User: The target is a DUF6036 domain-containing protein from Bacillales, possibly just one domain of it, and the binder is a nanobody.

Target: MDRLHSSDDILTKLNILDHICQTRGIVAELAILGGSGILLYMENIGQSFRPTQDIDVNLINTNDIQKLTEALSEAGIDLIGGISEVPPLEDYTNIDFLYEINAEFDNLRIFVPDIELLACFKIFSSREKDLIDLKETDILKQCNKEKLIGLVDEYKQYILKLDNPDLNLHQLFHILKEKGI

Starting nanobody: QVQLQESGGGLVQPGSSLRLSCAASGFTFSDYAMHWVRQAPGKGPEWVSSISGKGKTTNYATSVKGRFSISRDNPSKTLYLQMNSLRPEDSAVYYCAASRLFNNNPGGLPFAYRGQGTQVTVSS

Co-folded model of the target and the binder:
Amino acid sequence: MDRLHSSDDILTKLNILDHICQTRGIVAELAILGGSGILLYMENIGQSFRPTQDIDVNLINTNDIQKLTEALSEAGIDLIGGISEVPPLEDYTNIDFLYEINAEFDNLRIFVPDIELLACFKIFSSREKDLIDLKETDILKQCNKEKLIGLVDEYKQYILKLDNPDLNLHQLFHILKEKGI
Amino acid sequence: QVQLQESGGGLVQPGSSLRLSCAASGFTFSDYAMHWVRQAPGKGPEWVSSISGKGKTTNYATSVKGRFSISRDNPSKTLYLQMNSLRPEDSAVYYCAASRLFNNNPGGLPFAYRGQGTQVTVSS
């Protein structure tokens, strides 16, 4: 499967989904998370990001979740099932605080969280892939530092296993120092 | 060479209406979301309203919902803001702006293009 190199690649898949939804009477509001969300954010501000593998979405709203799940699978878009404790679900489903993709969809509304929230998904992850992204990309440089630290301090309170040694949070301040942030 | 040029500002009394225009050139207008942003003296920029490239989706800041209406005419490459029931707190320099990927701006991101602005002053 070819990687997604630009917003145009992401929009192509989203347009396929929109067509399927139009044909089947599905309406949906979705948030793009992960690497594809960051790629869209970075391109919007004139910055580059690495190619991404998948489009991962979280469901905000739909009239038919069963049909939407089938349509997502057919379009090759991954539905994330709300398994993250942090950031809490309401922080990436309140559309008043999300960026909306400028596309002329018939049946979809597609959103992207702010970069600090996208970064928090990686900070509160234990996956090495997410740690590498924090170290090797400009994600943290694009964050407003005061906002990022405020979110991190707030979100620490939601973690049940803060002593997990693999949590990327434990390396955050070292990474910020190395990047001169 | 991209140009965005606002017009239609002025000095009006509270309760009045104004219609702002923004003439665009140098880019494919219908591919871009367009925005109105305002800045009052001593304050940071405040996003006011946005419209998608084809005009299908509009978004408004809570402070202007029901009073302001954004529109665009793609053949003439012109963006509009109809401002009704103007209040003294609406006084600001109003800028039009363009972005390619997002049709709103709740977090105050920089825009791809931004105009020079037009002054709106609402005073008794």

Where is the site?

Reply: With each chain numbered sequentially, it centres on the target's D96 to D106 loop and the helix bearing Y41, N44 and I45. The nanobody's CDR3 lies against both, while CDR1 and CDR2 meet the loop around target N102 and E104. Every binding verdict here, like every structure, is computed rather than measured.

User: Call the best design so far the parent. Is binding up, down or flat after K54I/T57V?

Reply: Far down, by prediction. In the parent's CDR2, K54 rests against target E104 and hydrogen-bonds to it through the backbone, while binder T57 only grazes target E100. The mutant cannot be placed reliably. Two greasy, branched side chains may suit this acidic stretch poorly, though neither is tested alone.

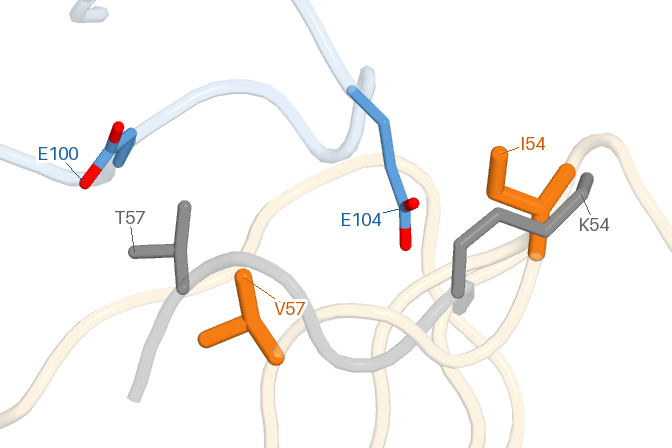
K54I/T57V beside target E100 and E104, with old side chains gray, new ones orange and target residues blue. Here and below, any dashes link polar atoms that lie close in one sampled model; the text follows the consensus of the predictions, so the two can differ.

User: Can you tell me how binding shifts, if at all, with P106Y?

Reply: It is predicted to shift sharply downward, so the parent stays. P106 in CDR3 sits against target F97 and Y99, and with tyrosine there the model finds no dependable arrangement. An aromatic ring seems reasonable beside those neighbours, so the contacts leave this loss unexplained.

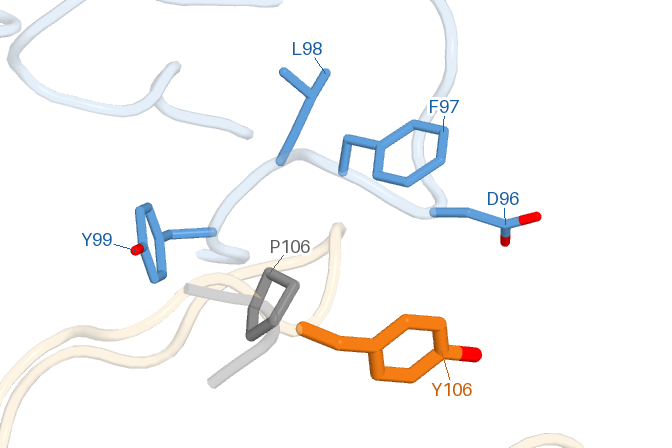
P106Y laid onto the parent's pose, beside target D96, F97, L98 and Y99.

User: Does L101F/N104Y/P106D hold on to the target more tightly?

Reply: Seemingly not; its modelled grip loosens greatly. Binder L101 nestles among target S7, L40, E43 and N44, and binder N104 hydrogen-bonds to the backbone of target L98 and E100. The mutant has no trustworthy placement. Larger rings may crowd those spots, and aspartate would put a charge beside the target's aromatic F97 and Y99, but the effects cannot be separated.

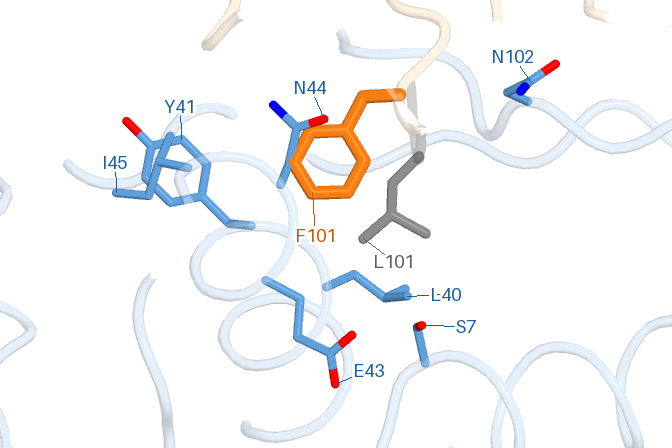
L101F laid onto the parent's pose, among target residues including S7, L40, E43 and N44.

User: Which direction does affinity move with S52G?

Reply: Upward, in the prediction, and this mutant becomes the parent. Binder S52 gives up its hydrogen bond to target E104, and glycine hardly meets the target. Its CDR2 neighbours gain hydrogen bonds, however: K54 to the backbone of target A103, and the backbones of K56 and T57 to target E104. Removing the side chain probably lets CDR2 cradle that glutamate with its main chain.

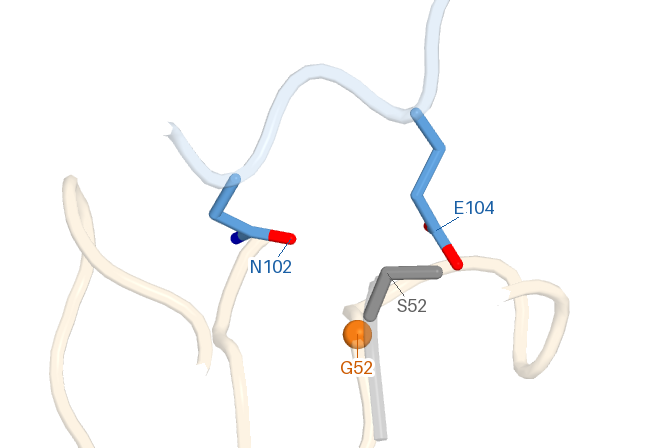
S52G near target N102 and E104.

User: How should F102Y/P110L rank against the parent?

Reply: Far below it in predicted binding. Binder F102 sits in a largely hydrophobic pocket formed by target Y41, N44, Y99, I101 and V112, and binder P110 leans on target I45. No reliable complex emerges for the mutant. Burying a hydroxyl could be costly, as could losing proline's rigidity.

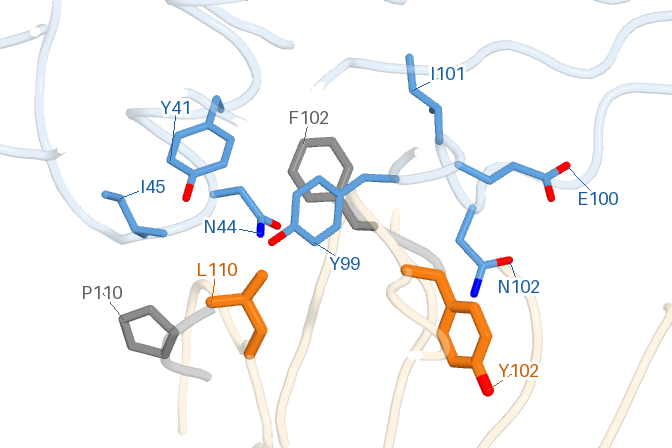
F102Y/P110L with target residues including Y41, N44, I45, Y99 and I101.

User: Up, down or flat: binding after N103K?

Reply: Down, as computed. In CDR3, lysine keeps asparagine's backbone pairing with target E100, adds a salt bridge to it and reaches target I101. Meanwhile, CDR2 loses hydrogen bonds to target A103 and E104. Those losses may outweigh the attractive new charge pair.

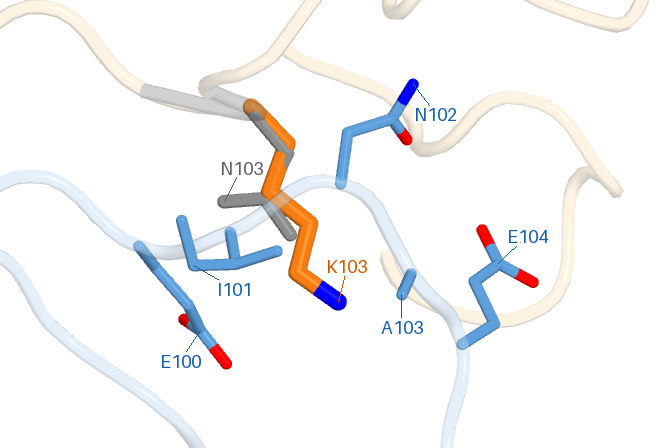
N103K alongside the target stretch from E100 to E104.

User: Could you say how binding shifts, if at all, with Y32V/P106Y?

Reply: It shifts upward in the model, and both mutations join S52G in the parent. Binder Y106 covers target F97, L98 and Y99 as proline does, and adds a hydrogen bond to the F97 backbone. CDR1 position 32 only brushes target N102 with either residue. Binder R100 trades its bond to target S7 for contacts with N44 and G46, while CDR2 loses some hydrogen bonds. Since P106Y alone fares badly in the starting design, its effect appears to depend on S52G, Y32V or both.

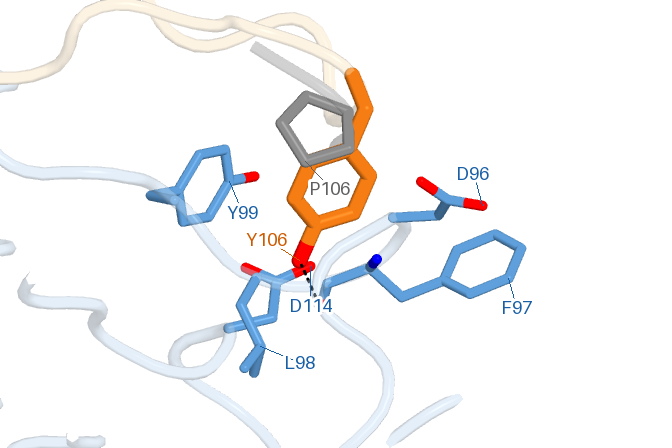
P106Y with target D96, F97, L98, Y99 and D114.

User: Does S30K/N103D grip the target more tightly?

Reply: Seemingly not; its predicted hold is much looser. K30 in CDR1 finds a salt bridge to target D8 and a hydrogen bond to T12, where serine has no lasting contact. But the nanobody shifts, its D103 loses the backbone pairing with target E100, and its D31 and G53 let go of target N102. Repulsion between the aspartate and target E100 could contribute, as could the lysine's new pull.

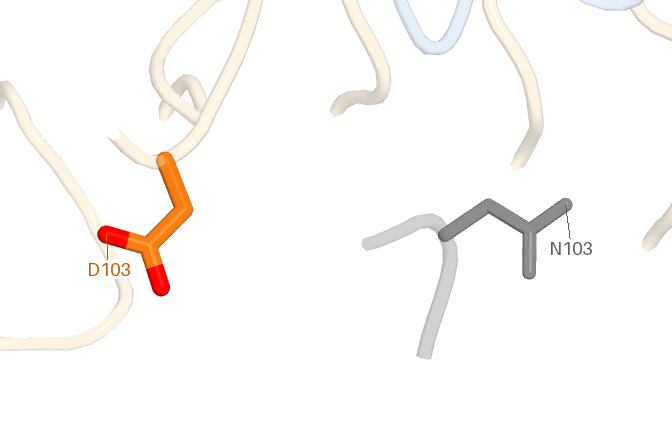
N103D with the parent laid onto the new pose, and no target residue near enough to draw.

User: Which way does affinity move with V32Y/N59H/R100P?

Reply: Upward, by prediction, making this the new parent. Binder H59 hydrogen-bonds to target E100, whereas asparagine makes no consistent contact. Binder P100 stays against target N44 but gives up arginine's hydrogen bond there and its contact with target G46. The restored Y32 still only skims target N102, and CDR2 regains bonds to target A103 and E104. Proline may steady CDR3 while histidine adds an anchor, but no single mutation can be credited. Binder Y106 evidently does not require V32 here.

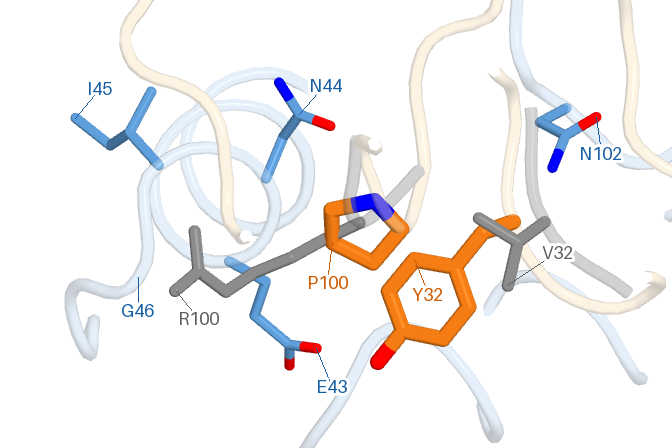
V32Y/R100P with target E43, N44, I45, G46 and N102.

User: Where does G53L rank against the parent?

Reply: Far below it in computed binding. The backbone of binder G53 hydrogen-bonds to target N102 and E104, and the leucine mutant cannot be positioned with confidence. This CDR2 turn probably lies too close to the target for a bulky side chain, or needs glycine's backbone freedom.

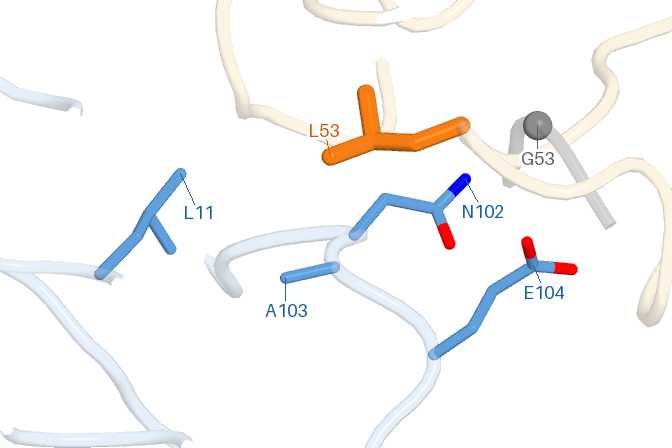
G53L near target L11, N102, A103 and E104.

User: Is binding up, down or flat after G52L/P110L?

Reply: Steeply down, the prediction says. Binder G52 lies at the edge of target N102 and E104, and binder P110 touches target I45; the mutant yields no credible complex. Leucine may fill the room that S52G opens, though P110L also appears in an earlier heavy loss and may share the blame.

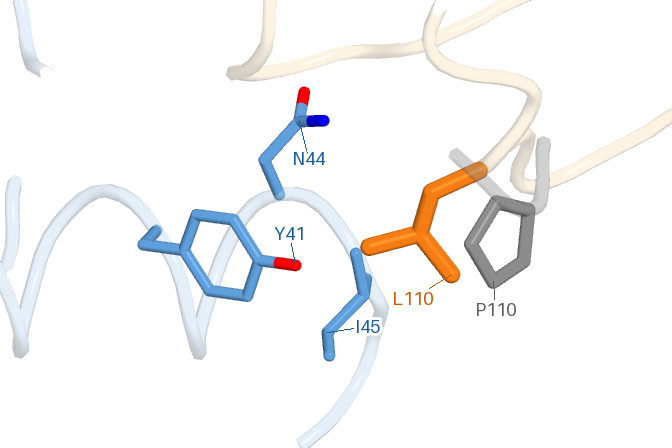
P110L laid onto the parent's pose, beside target Y41, N44 and I45.

User: Can you tell me whether binding shifts with G53S/F102M/N103Q?

Reply: It is expected to shift far downward. Binder S53 and Q103 keep their backbone bonds and add hydrogen bonds to target N102 and E100, respectively. Yet binder M102 lacks phenylalanine's contacts with target L40 and I101, and binder K54 and T57 lose bonds to target A103 and E104. The added polar contacts apparently cannot offset a less filled pocket and a disturbed CDR2.

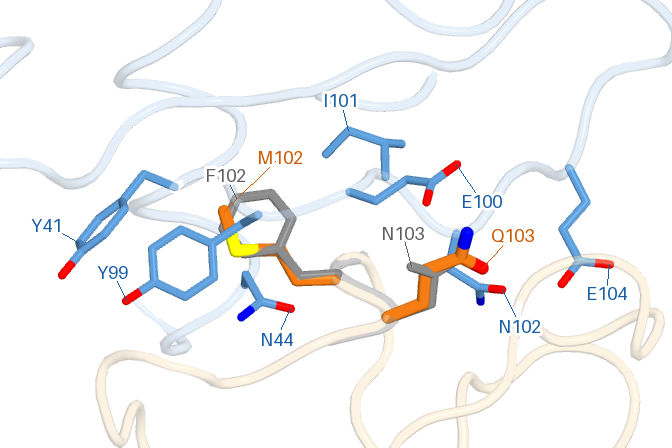
F102M/N103Q with target residues including Y41, N44, Y99, E100 and I101.

User: Does P100S/P110Y hold on more tightly?

Reply: Seemingly not; the modelled grip slackens a great deal. Binder S100 swaps proline's contact with target N44 for a backbone bond to target N102, and binder Y110 still meets target I45. Binder L101 and F102 lose their backbone bonds to target N44, and L101 leaves target S7. One or both prolines may hold CDR3 in shape against the helix.

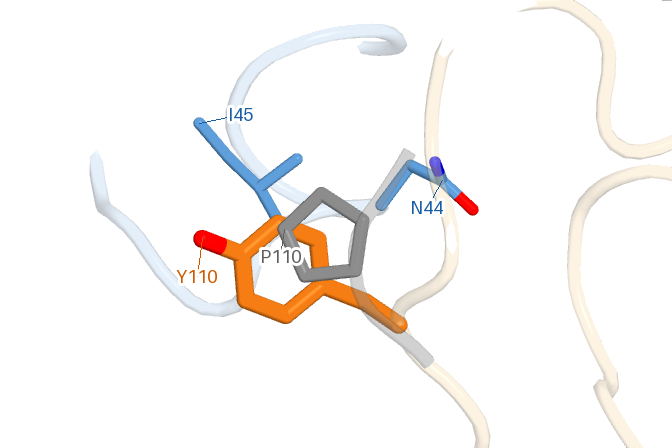
P110Y next to target N44 and I45.

User: In which direction does G52R/Y106F move affinity?

Reply: Strongly downward, as predicted. Unlike glycine, binder R52 forms a salt bridge with target E100, bonds to the A103 backbone and presses on E104, but binder G53, K54 and K56 lose hydrogen bonds to that loop. Binder F106 keeps the ring's packing and reaches target D114, yet loses the bond to target F97. Crowding in CDR2, the missing hydroxyl or both could be responsible.

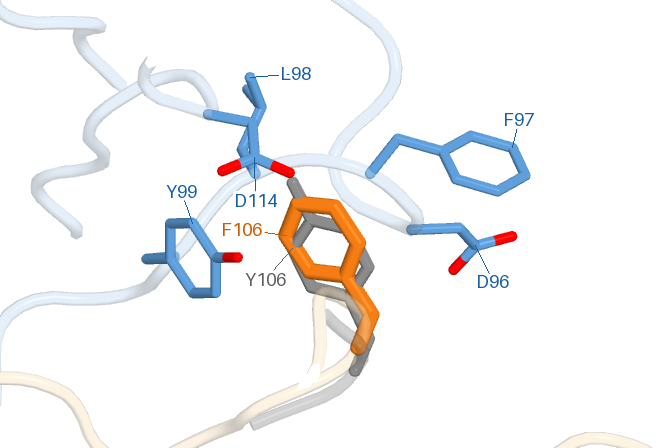
Y106F with target D96, F97, L98, Y99 and D114.

User: How should A33L/L101V be ranked against the parent?

Reply: Far below it for predicted binding. A33 in CDR1 touches target N102, while binder L101 fits against the target's helices and makes backbone bonds to target N44 and N102. The mutant's placement is too uncertain to read. Leucine may be too large at the first position, or valine too short at the second.

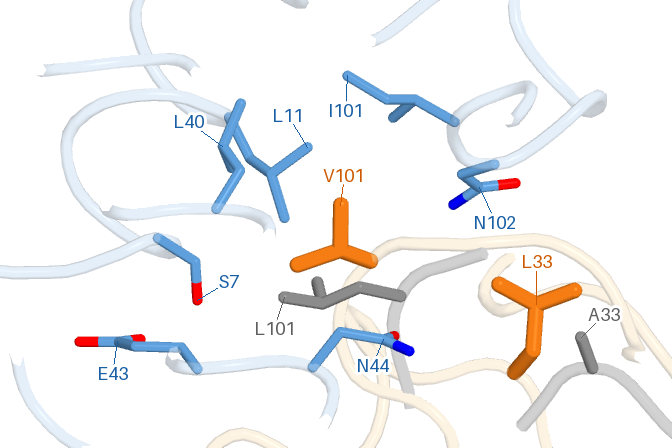
A33L/L101V among target residues including S7, L40, E43, N44 and N102.

User: Which design is best overall?

Reply: The parent carrying S52G/N59H/R100P/P106Y. Its predicted binding is far better than the starting nanobody's, and its interface is modelled with confidence.

Final nanobody: QVQLQESGGGLVQPGSSLRLSCAASGFTFSDYAMHWVRQAPGKGPEWVSSIGGKGKTTHYATSVKGRFSISRDNPSKTLYLQMNSLRPEDSAVYYCAASPLFNNNYGGLPFAYRGQGTQVTVSS

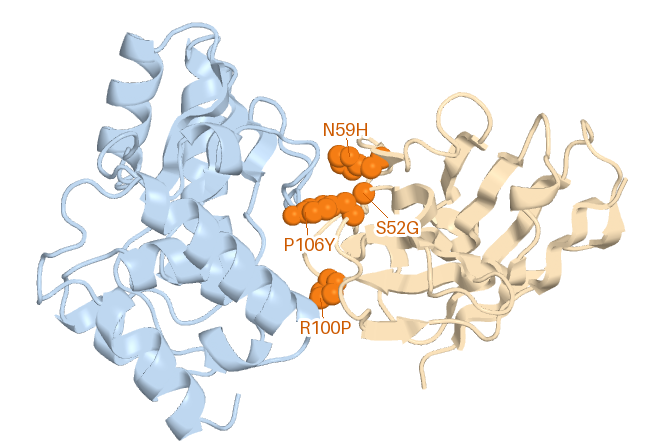
The whole final complex, with the target pale blue, the binder pale orange and side chains that differ from the start as orange spheres.

User: What does this target want from a binder?

Reply: The predictions favor main-chain hydrogen bonds along the target loop, with hydrophobic packing beside it. Binder L101 and N103 pair with the backbone of target N102 and E100, respectively, while the CDR2 backbone wraps target E104, doing best with glycine at binder positions 52 and 53. Polar side chains supplement this: binder K56 meets target D106, binder H59 meets target E100, and binder N104 bonds to the loop's backbone.

For packing, they favor binder leucine at 101 and phenylalanine at 102, with L109 against target Y41, I45 and Y99. Prolines at binder 100 and 110 and tyrosine at 106 belong to the preferred combination, although that tyrosine depends on its background.

They argue against bulk at binder 52 or 53, either charge at 103, and resizing 101 or 102, though much of that evidence comes from combined mutations. New salt bridges bring no predicted gain here when existing backbone hydrogen bonds are lost along the way.